# Fitting an antibody to a YCII-related domain

The site on this YCII-related domain-containing protein from Pseudomonadota posed a mixed chemical problem. Aromatic and aliphatic side chains lay alongside charged and polar ones, so an antibody had to cover greasy surface while offering partners to any polar groups it cut off from water.

Target sequence: MQFLCACYYDLDAFARFQPEDFKKLGEICAPHDARLKASGKVSLIGSLSLPNDFRTLRAQKNGAVTDEPGPYEQTRQPFGAFFIVEAENMDEAVRIARLHPGTHLGDMMAGGIEIRPIESLERL

Starting antibody Fv: VH: EVQLVQSGAEVKKPGESLKISCKGSGYTSTNSWIGWVRQMPGKGLEWMGIITSYDLKARYSPSFQGQVTISADKSITTAYLQWSSLKASDTAMYYCARRIREYDEIFLHWGQGTLVTVSS VL: DIVMTQTPLSSPVTLGQPASISCRSSQSVQSALFVIKPYWLQQRPGQPPRLLIYEISKRHSGVPDRFSGSGAGTDFTLKISRVEAEDVGVYYCMQEFFYYITFGGGTKVEIK

A model of the two together, with the target as the first chain:
């Protein structure tokens, strides 16, 4: 069973960083990145661009499609990274997701990871 | 074709206000930020801050927070850099830059520069 | 702030010979959490900067293939395989980290 793990973070967290916070960020991320990859349970890892690179398409009643810059919904905590976990159930998916650096930063990034079961997946 | 055209050179006295502009053309107003960069005479590049097109929110380098104001019009075709009270140490070349993604390529377009001279 | 340390400060090069410019970031660009991909800029005398390389190694359209970028972790390199007279200028590494921009101190390439 596969799970989409969506990572969200506060874009403005870095405005509050002192120089030592950047060092701490690197010291936390590197070993946790390694543990996540070594688990054998993660099939994909993606780090996404920032919201200024996003495009949002919306279908309209008249059959037109609008194409607008930015995220689907304005937010301080945009969708910024993802990974796909292969696990037997949600409890295992949660244990694997706790390896991701996003769960070890305390409130430095003021974000979170949302774990969603994938109900259907097709490879083309 | 993308062009960034900045307002002309300025000669000012300490304590005067100033607002310079960067007008873009030849692109859609999507998927971009506009940033301002200072280059003091004979020195390197210093990032001052950026404004993102999708929400018009400015973010500043710590060194420039509270020293300048960055703004843009709604279409983000024109961005502005503004001082409320100039100092002689503000004498520099000021560049605007626009970072934009189109297809699979990133573009970083630069204005021609605006020379600001502040002297008594 | 993330610090970008650039070496050498000056690179006098014989015409037709290679040049190599290094940049070190105080923050690794490899993470499952975020992406940071350095750029390389060229500033010819009396001109604004221009983009050479984005995303570590991708040449911007119209940049000659004698320019190449590489790197991983905290260390990034710009190479010019054969320096030409038009390559004289100052080269900067640049990165963007959650809308925060940092530049290296610059490397002056000149013909000796």
């Amino acid at each position: 069973m596969q799970f989409l793990c969506a990572c969200y973070y506060d874009l403005d967290a870095f405005a509050r960083f002192q120089p030592e916070d950047f060092k701490k960020l690197g010291e936390i991320c590197a070993p946790h990145d390694a543990r996540l990859k070594a688990s054998g349970k993660v099939s994909l890892i993606g780090s996404l661009s920032l919201p200024n690179d996003f495009r949002t398409l919306r279908a309209q009643k008249n059959g037109a499609v609008t194409d607008e810059p930015g995220p689907y919904e304005q937010t301080r905590q945009p969708f910024g990274a993802f990974f796909i976990v292969e696990a037997e159930n949600m409890d295992e998916a949660v244990r694997i997701a706790r390896l991701h650096p996003g769960t070890h930063l305390g409130d430095m990034m003021a974000g979170g990871i949302e774990i969603r079961p994938i109900e259907s997946l097709e490879r083309l | 074709e993308v062009q960034l055209v900045q307002s002309g050179a300025e000669v000012k006295k300490p304590g005067e206000s100033l607002k310079i502009s960067c007008k873009g053309s030849g692109y859609t107003s999507t998927n971009s930020w506009i940033g301002w960069v200072r280059q003091m005479p004979g020195k390197g590049l210093e990032w001052m801050g950026i404004i993102t097109s999708y929400d018009l929110k400015a973010r500043y380098s710590p060194s420039f927070q509270g020293q300048v104001t960055i703004s843009a019009d709604k279409s983000i075709t024109t961005a502005y850099l503004q001082w409320s009270s100039l100092k002689a140490s503000d004498t520099a070349m000021y560049y605007c830059a626009r970072r934009i993604r189109e297809y699979d390529e990133i573009f970083l377009h630069w204005g021609q520069g605006t020379l600001v001279t502040v002297s008594s | 702030d993330i610090v970008m340390t650039q070496t050498p400060l000056s690179s006098p090069v014989t015409l037709g010979q290679p040049a190599s410019i290094s940049c070190r970031s105080s923050q690794s660009v490899q993470s499952a959490l975020f992406v940071i991909k350095p750029y390389w800029l060229q500033q010819r005398p009396g001109q604004p900067p221009r983009l050479l390389i984005y995303e570590i190694s991708k040449r911007h359209s119209g940049v000659p293939d004698r320019f190449s970028g590489s790197g991983a972790g905290t260390d990034f390199t710009l190479k010019i395989s054969r320096v030409e007279a038009e390559d004289v200028g100052v080269y900067y590494c640049m990165q963007e980290f959650f809308y925060y921009i940092t530049f290296g101190g610059g490397t002056k390439v000149e013909i000796k």

All structures and binding outcomes here were computational predictions, and none was measured. Antibody residues carry HC (heavy chain) or LC (light chain), and unprefixed residues belong to the target. Numbering is sequential along each chain rather than by an antibody scheme. Each variant was compared with the baseline, the best design up to that point.

## Variant 1: LC F97M and LC Y100L

With LC F97M and LC Y100L, the modelled interaction got far weaker. In the starting CDR-L3, LC F97 had rested against F14, F22 and L25, and LC Y100 against F14. Removing both rings may have undermined this hydrophobic patch, but the variant could not be placed reliably, so its contacts were unknown.

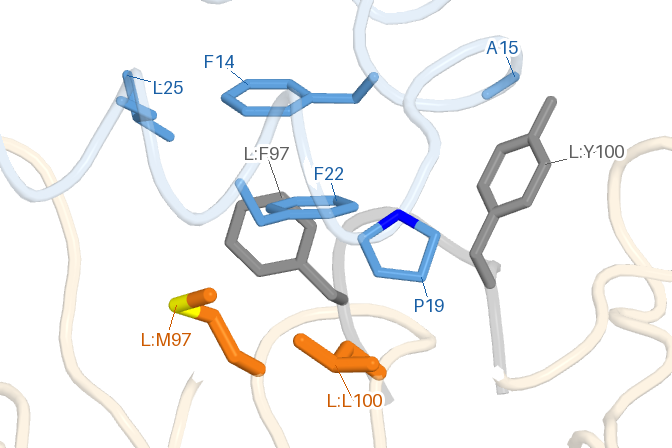
LC F97M and LC Y100L near F14, F22 and L25, with old side chains gray, new ones orange and target residues blue. Here and below, any dashes link polar atoms that lie close in one sampled model; the text counts only contacts that most of the models share.

## Variant 2: HC R101K and LC S31I

The pairing of HC R101K with LC S31I was predicted to bind worse. The lysine still touched D53 but lost arginine's salt bridge. The isoleucine met C29, giving up serine's hydrogen bond to D33 and a backbone hydrogen bond with S47. Nonpolar contact seemed a poor trade for these polar links.

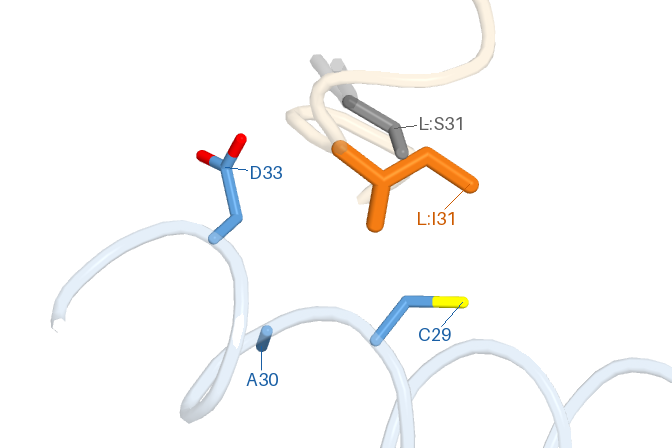
LC S31I beside C29, A30 and D33.

## Variant 3: HC S29K and HC N31L

HC S29K and HC N31L left predicted binding about the same, and were not kept. The lysine only grazed R55, D67 and P69. HC N31 had lain against D53 and R55, whereas leucine covered N52, D53, P69 and G70, a wider footprint that brought no evident benefit.

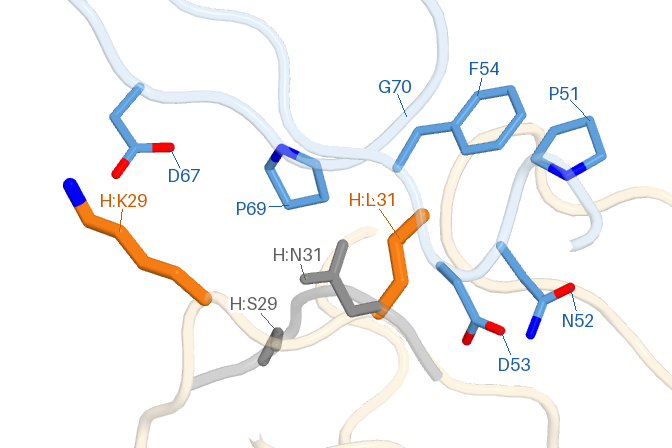
HC N31L and HC S29K near N52, D53, D67 and P69.

## Variant 4: HC R99L and LC F97M

Combining HC R99L with LC F97M was expected to hurt greatly. HC R99 had formed a salt bridge with D53, which leucine cannot make, and the LC F97 ring was again removed. No dependable binding arrangement emerged, and either change could have been responsible.

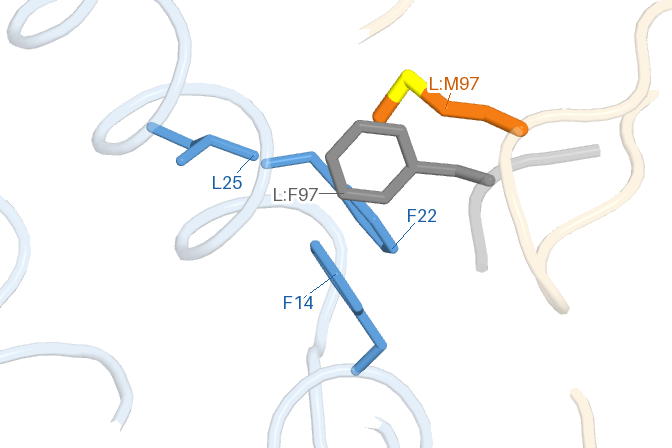
LC F97M among F14, F22 and L25.

## Variant 5: HC N31L and LC V35T

The variant carrying HC N31L and LC V35T was roughly level with the baseline by the score, and was set aside. Threonine, shaped like valine but bearing a hydroxyl, turned simple contact with S47 into a hydrogen bond. This time HC L31 found no lasting partner, so a gain and a loss may have cancelled.

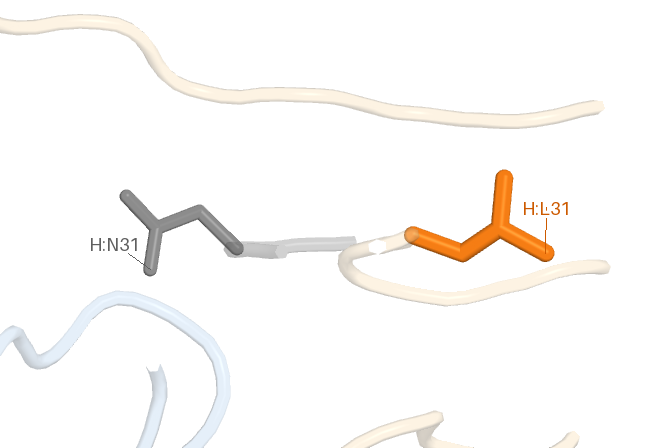
HC N31L, with the old binder overlaid on the new pose and no target residue near enough to draw.

## Variant 6: HC R99V and LC Y100I

HC R99V with LC Y100I made the modelled interaction much weaker. Branched aliphatic side chains replaced the charge that had paired with D53 and the ring that had touched F14. The complex was too uncertain to interpret, though the result echoed earlier losses involving these positions.

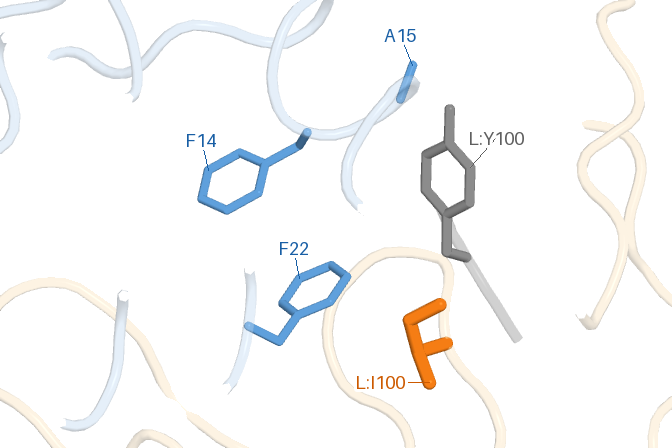
LC Y100I beside F14, A15 and F22.

## Variant 7: HC S32Y, HC Y54E, LC F98M and LC Y99M

Together, HC S32Y, HC Y54E, LC F98M and LC Y99M were inferior by the score. HC Y54 had spread over P51, N52, G70, P71 and Q74, while glutamate merely brushed the target and HC Y32 held no steady contact. LC M98 kept Y9, F14 and L50 but lost M109, and LC M99 lacked tyrosine's hydrogen bonds to N52. Flexible chains probably replaced these broad rings poorly.

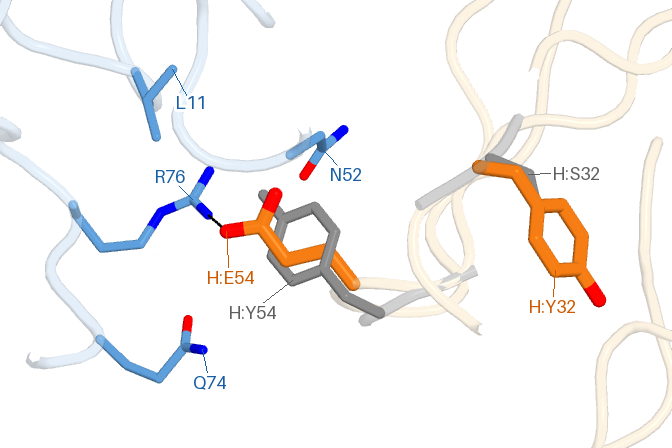
HC Y54E and HC S32Y near N52, Q74 and R76, with the old binder overlaid on the new pose.

## Variant 8: LC L33F and LC F34Y

With LC L33F and LC F34Y, the antibody was predicted to bind better, and both changes entered the baseline. In CDR-L1, LC L33 had touched only H100. Phenylalanine also reached C7, Y9, F14, L25, C29, P101, G102, L105 and M109, with a backbone hydrogen bond to Y9. LC Y34 exchanged contact with L25 for G26 and C29, and made a backbone hydrogen bond with S47. Filling a largely hydrophobic pocket was a plausible explanation, although neither change was tested alone.

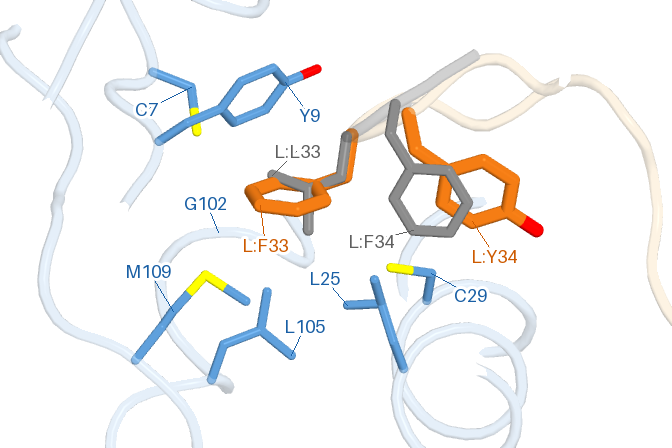
LC L33F and LC F34Y among C7, Y9, L25, C29, L105 and M109.

## Variant 9: HC W33S, HC T52Y, HC K57E and LC A32H

HC W33S, HC T52Y, HC K57E and LC A32H were jointly expected to hurt severely. The heavy-chain positions kept their neighbors, N52 and R76. Histidine hydrogen-bonded to D33 and H100, as alanine's backbone had, but adjacent LC F33 lost its C7 contact and its bond to Y9. The larger residue may have disturbed the pocket fit, or losing tryptophan may have unsettled the heavy-chain loops.

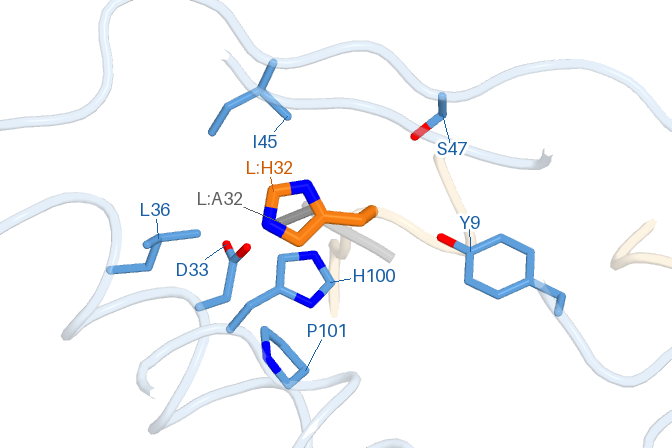
LC A32H near D33, H100 and P101.

## Variant 10: HC N31L and LC F97L

After HC N31L and LC F97L, the modelled interaction got stronger, and both were carried forward. HC L31 traded asparagine's hydrogen bond to the D53 backbone for contact with R55 and P69. LC L97 retained F22 but let go of L25, while LC D1 gained a backbone-to-backbone hydrogen bond with P19. These contacts did not clearly explain the gain, but LC position 97 evidently needed no ring in this background.

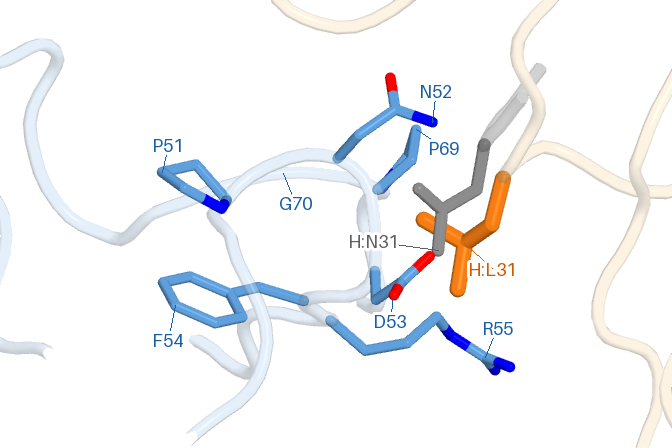
HC N31L near D53, R55 and P69.

## Variant 11: HC S29K, HC L56G, LC V35T and LC H60Y

The set HC S29K, HC L56G, LC V35T and LC H60Y was superior by the score and became the baseline. Threonine again hydrogen-bonded to S47, where valine had only rested. HC K29 skimmed P69, and the other changed positions had no stable target contact before or after. Because HC S29K and LC V35T had each appeared in neutral variants, the benefit may have depended on the new background or on indirect effects on loop shape.

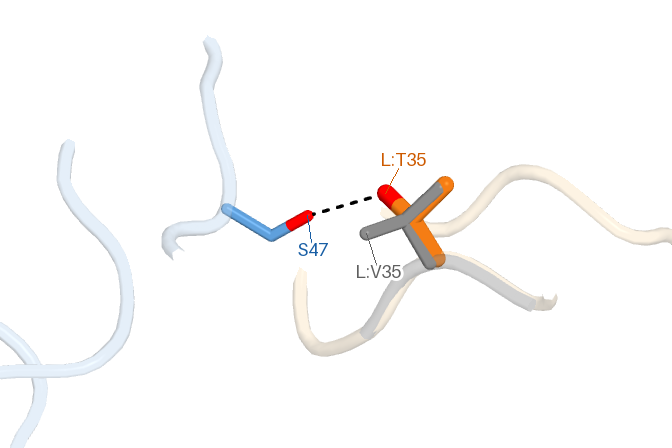
LC V35T beside S47.

## Variant 12: HC L31S, HC Y54F, LC Y34F and LC K37N

HC L31S, HC Y54F, LC Y34F and LC K37N weakened the modelled interaction. LC K37 had formed a salt bridge with D53, whereas asparagine had no steady partner. HC F54 lost P71 and tyrosine's side-chain hydrogen bond to Q74, bonding to it through the backbone instead. LC F34 kept L25 and C29, and HC S31 swapped P69 for a bond to the G70 backbone. The lost polar links probably outweighed the new ones.

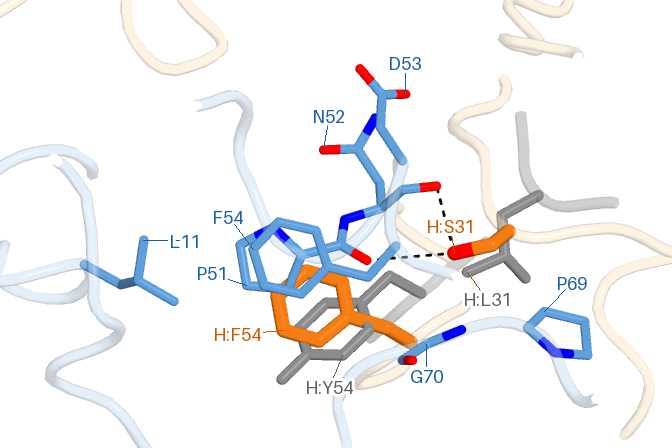
HC Y54F and HC L31S near L11, P51, N52 and G70.

## Variant 13: HC K29A and LC F98R

Given HC K29A and LC F98R, the antibody was predicted to bind worse. Alanine grazed P69 just as lysine had. Arginine kept phenylalanine's contacts with Y9, F14 and L50 and added a hydrogen bond to the G80 backbone. That bond may not have repaid the cost of stripping water from a charge in nonpolar surroundings.

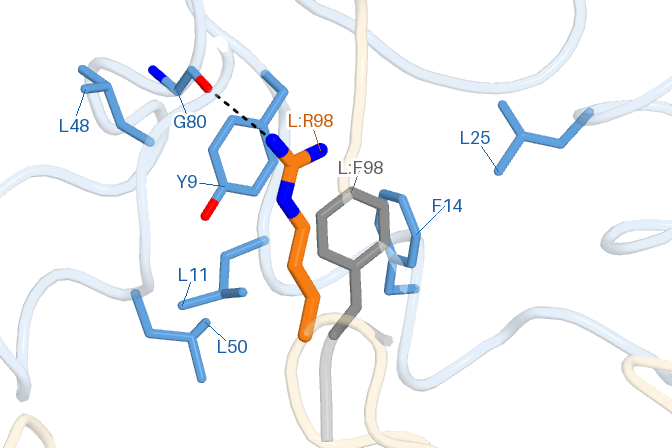
LC F98R among Y9, F14, L50 and G80.

## Variant 14: HC Y54S, LC F33W, LC T35Q and LC Y100V

HC Y54S, LC F33W, LC T35Q and LC Y100V gave a variant far inferior by the score. Tryptophan lost much of phenylalanine's pocket contact, including F14, L25, C29 and M109, suggesting that it was too bulky. Glutamine dropped the S47 hydrogen bond, serine no longer covered P51 and P71, and valine touched F14 instead of F22. Any of these could have contributed.

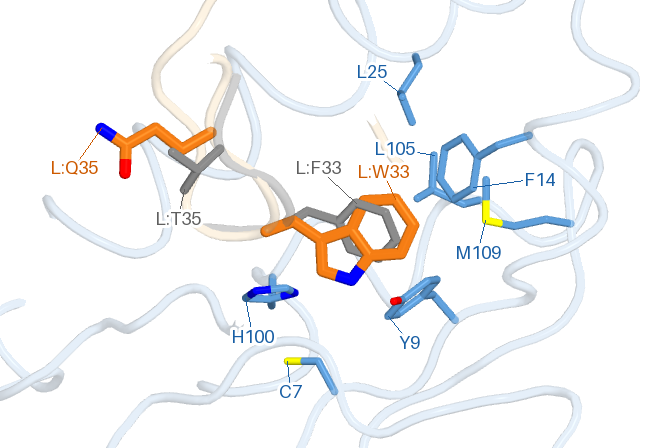
LC F33W and LC T35Q, with C7, Y9, H100 and L105 among the target residues shown.

## The resulting design

Variant 11 was the best overall and was predicted to bind far better than the start, with a confidently modelled interface. It carried HC S29K, HC N31L, HC L56G, LC L33F, LC F34Y, LC V35T, LC H60Y and LC F97L.

Final sequence: VH: EVQLVQSGAEVKKPGESLKISCKGSGYTKTLSWIGWVRQMPGKGLEWMGIITSYDGKARYSPSFQGQVTISADKSITTAYLQWSSLKASDTAMYYCARRIREYDEIFLHWGQGTLVTVSS VL: DIVMTQTPLSSPVTLGQPASISCRSSQSVQSAFYTIKPYWLQQRPGQPPRLLIYEISKRYSGVPDRFSGSGAGTDFTLKISRVEAEDVGVYYCMQELFYYITFGGGTKVEIK

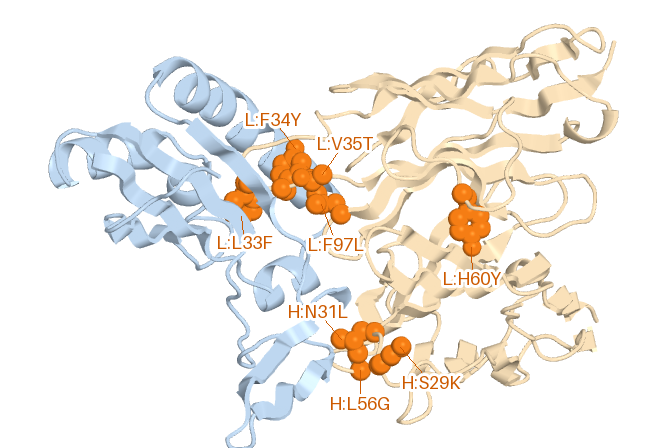
The whole final complex, with the target pale blue, the binder pale orange and side chains that differ from the start as orange spheres.

## What this target wanted from a binder

On the hydrophobic side, the predictions favored phenylalanine at LC 33, in the pocket lined by C7, Y9, L25, L105 and M109, flanked by small LC A32 and aromatic LC Y34. They also favored keeping the rings of LC F98, LC Y99 and LC Y100, while leucine sufficed at LC 97 against F22.

On the polar side, they favored HC R99, HC R101 and LC K37 around D53, and small hydroxyl side chains at LC 31 and LC 35 for D33 and S47. Tyrosine at HC 54 both covered P51 and P71 and hydrogen-bonded to Q74.

Since changes always came in groups, these preferences remained inferences. The predictions argued against removing the partners of D53 or D33, enlarging LC A32 or LC F33, putting methionine at LC 97 or a charge at LC 98, and stripping several interface rings at once.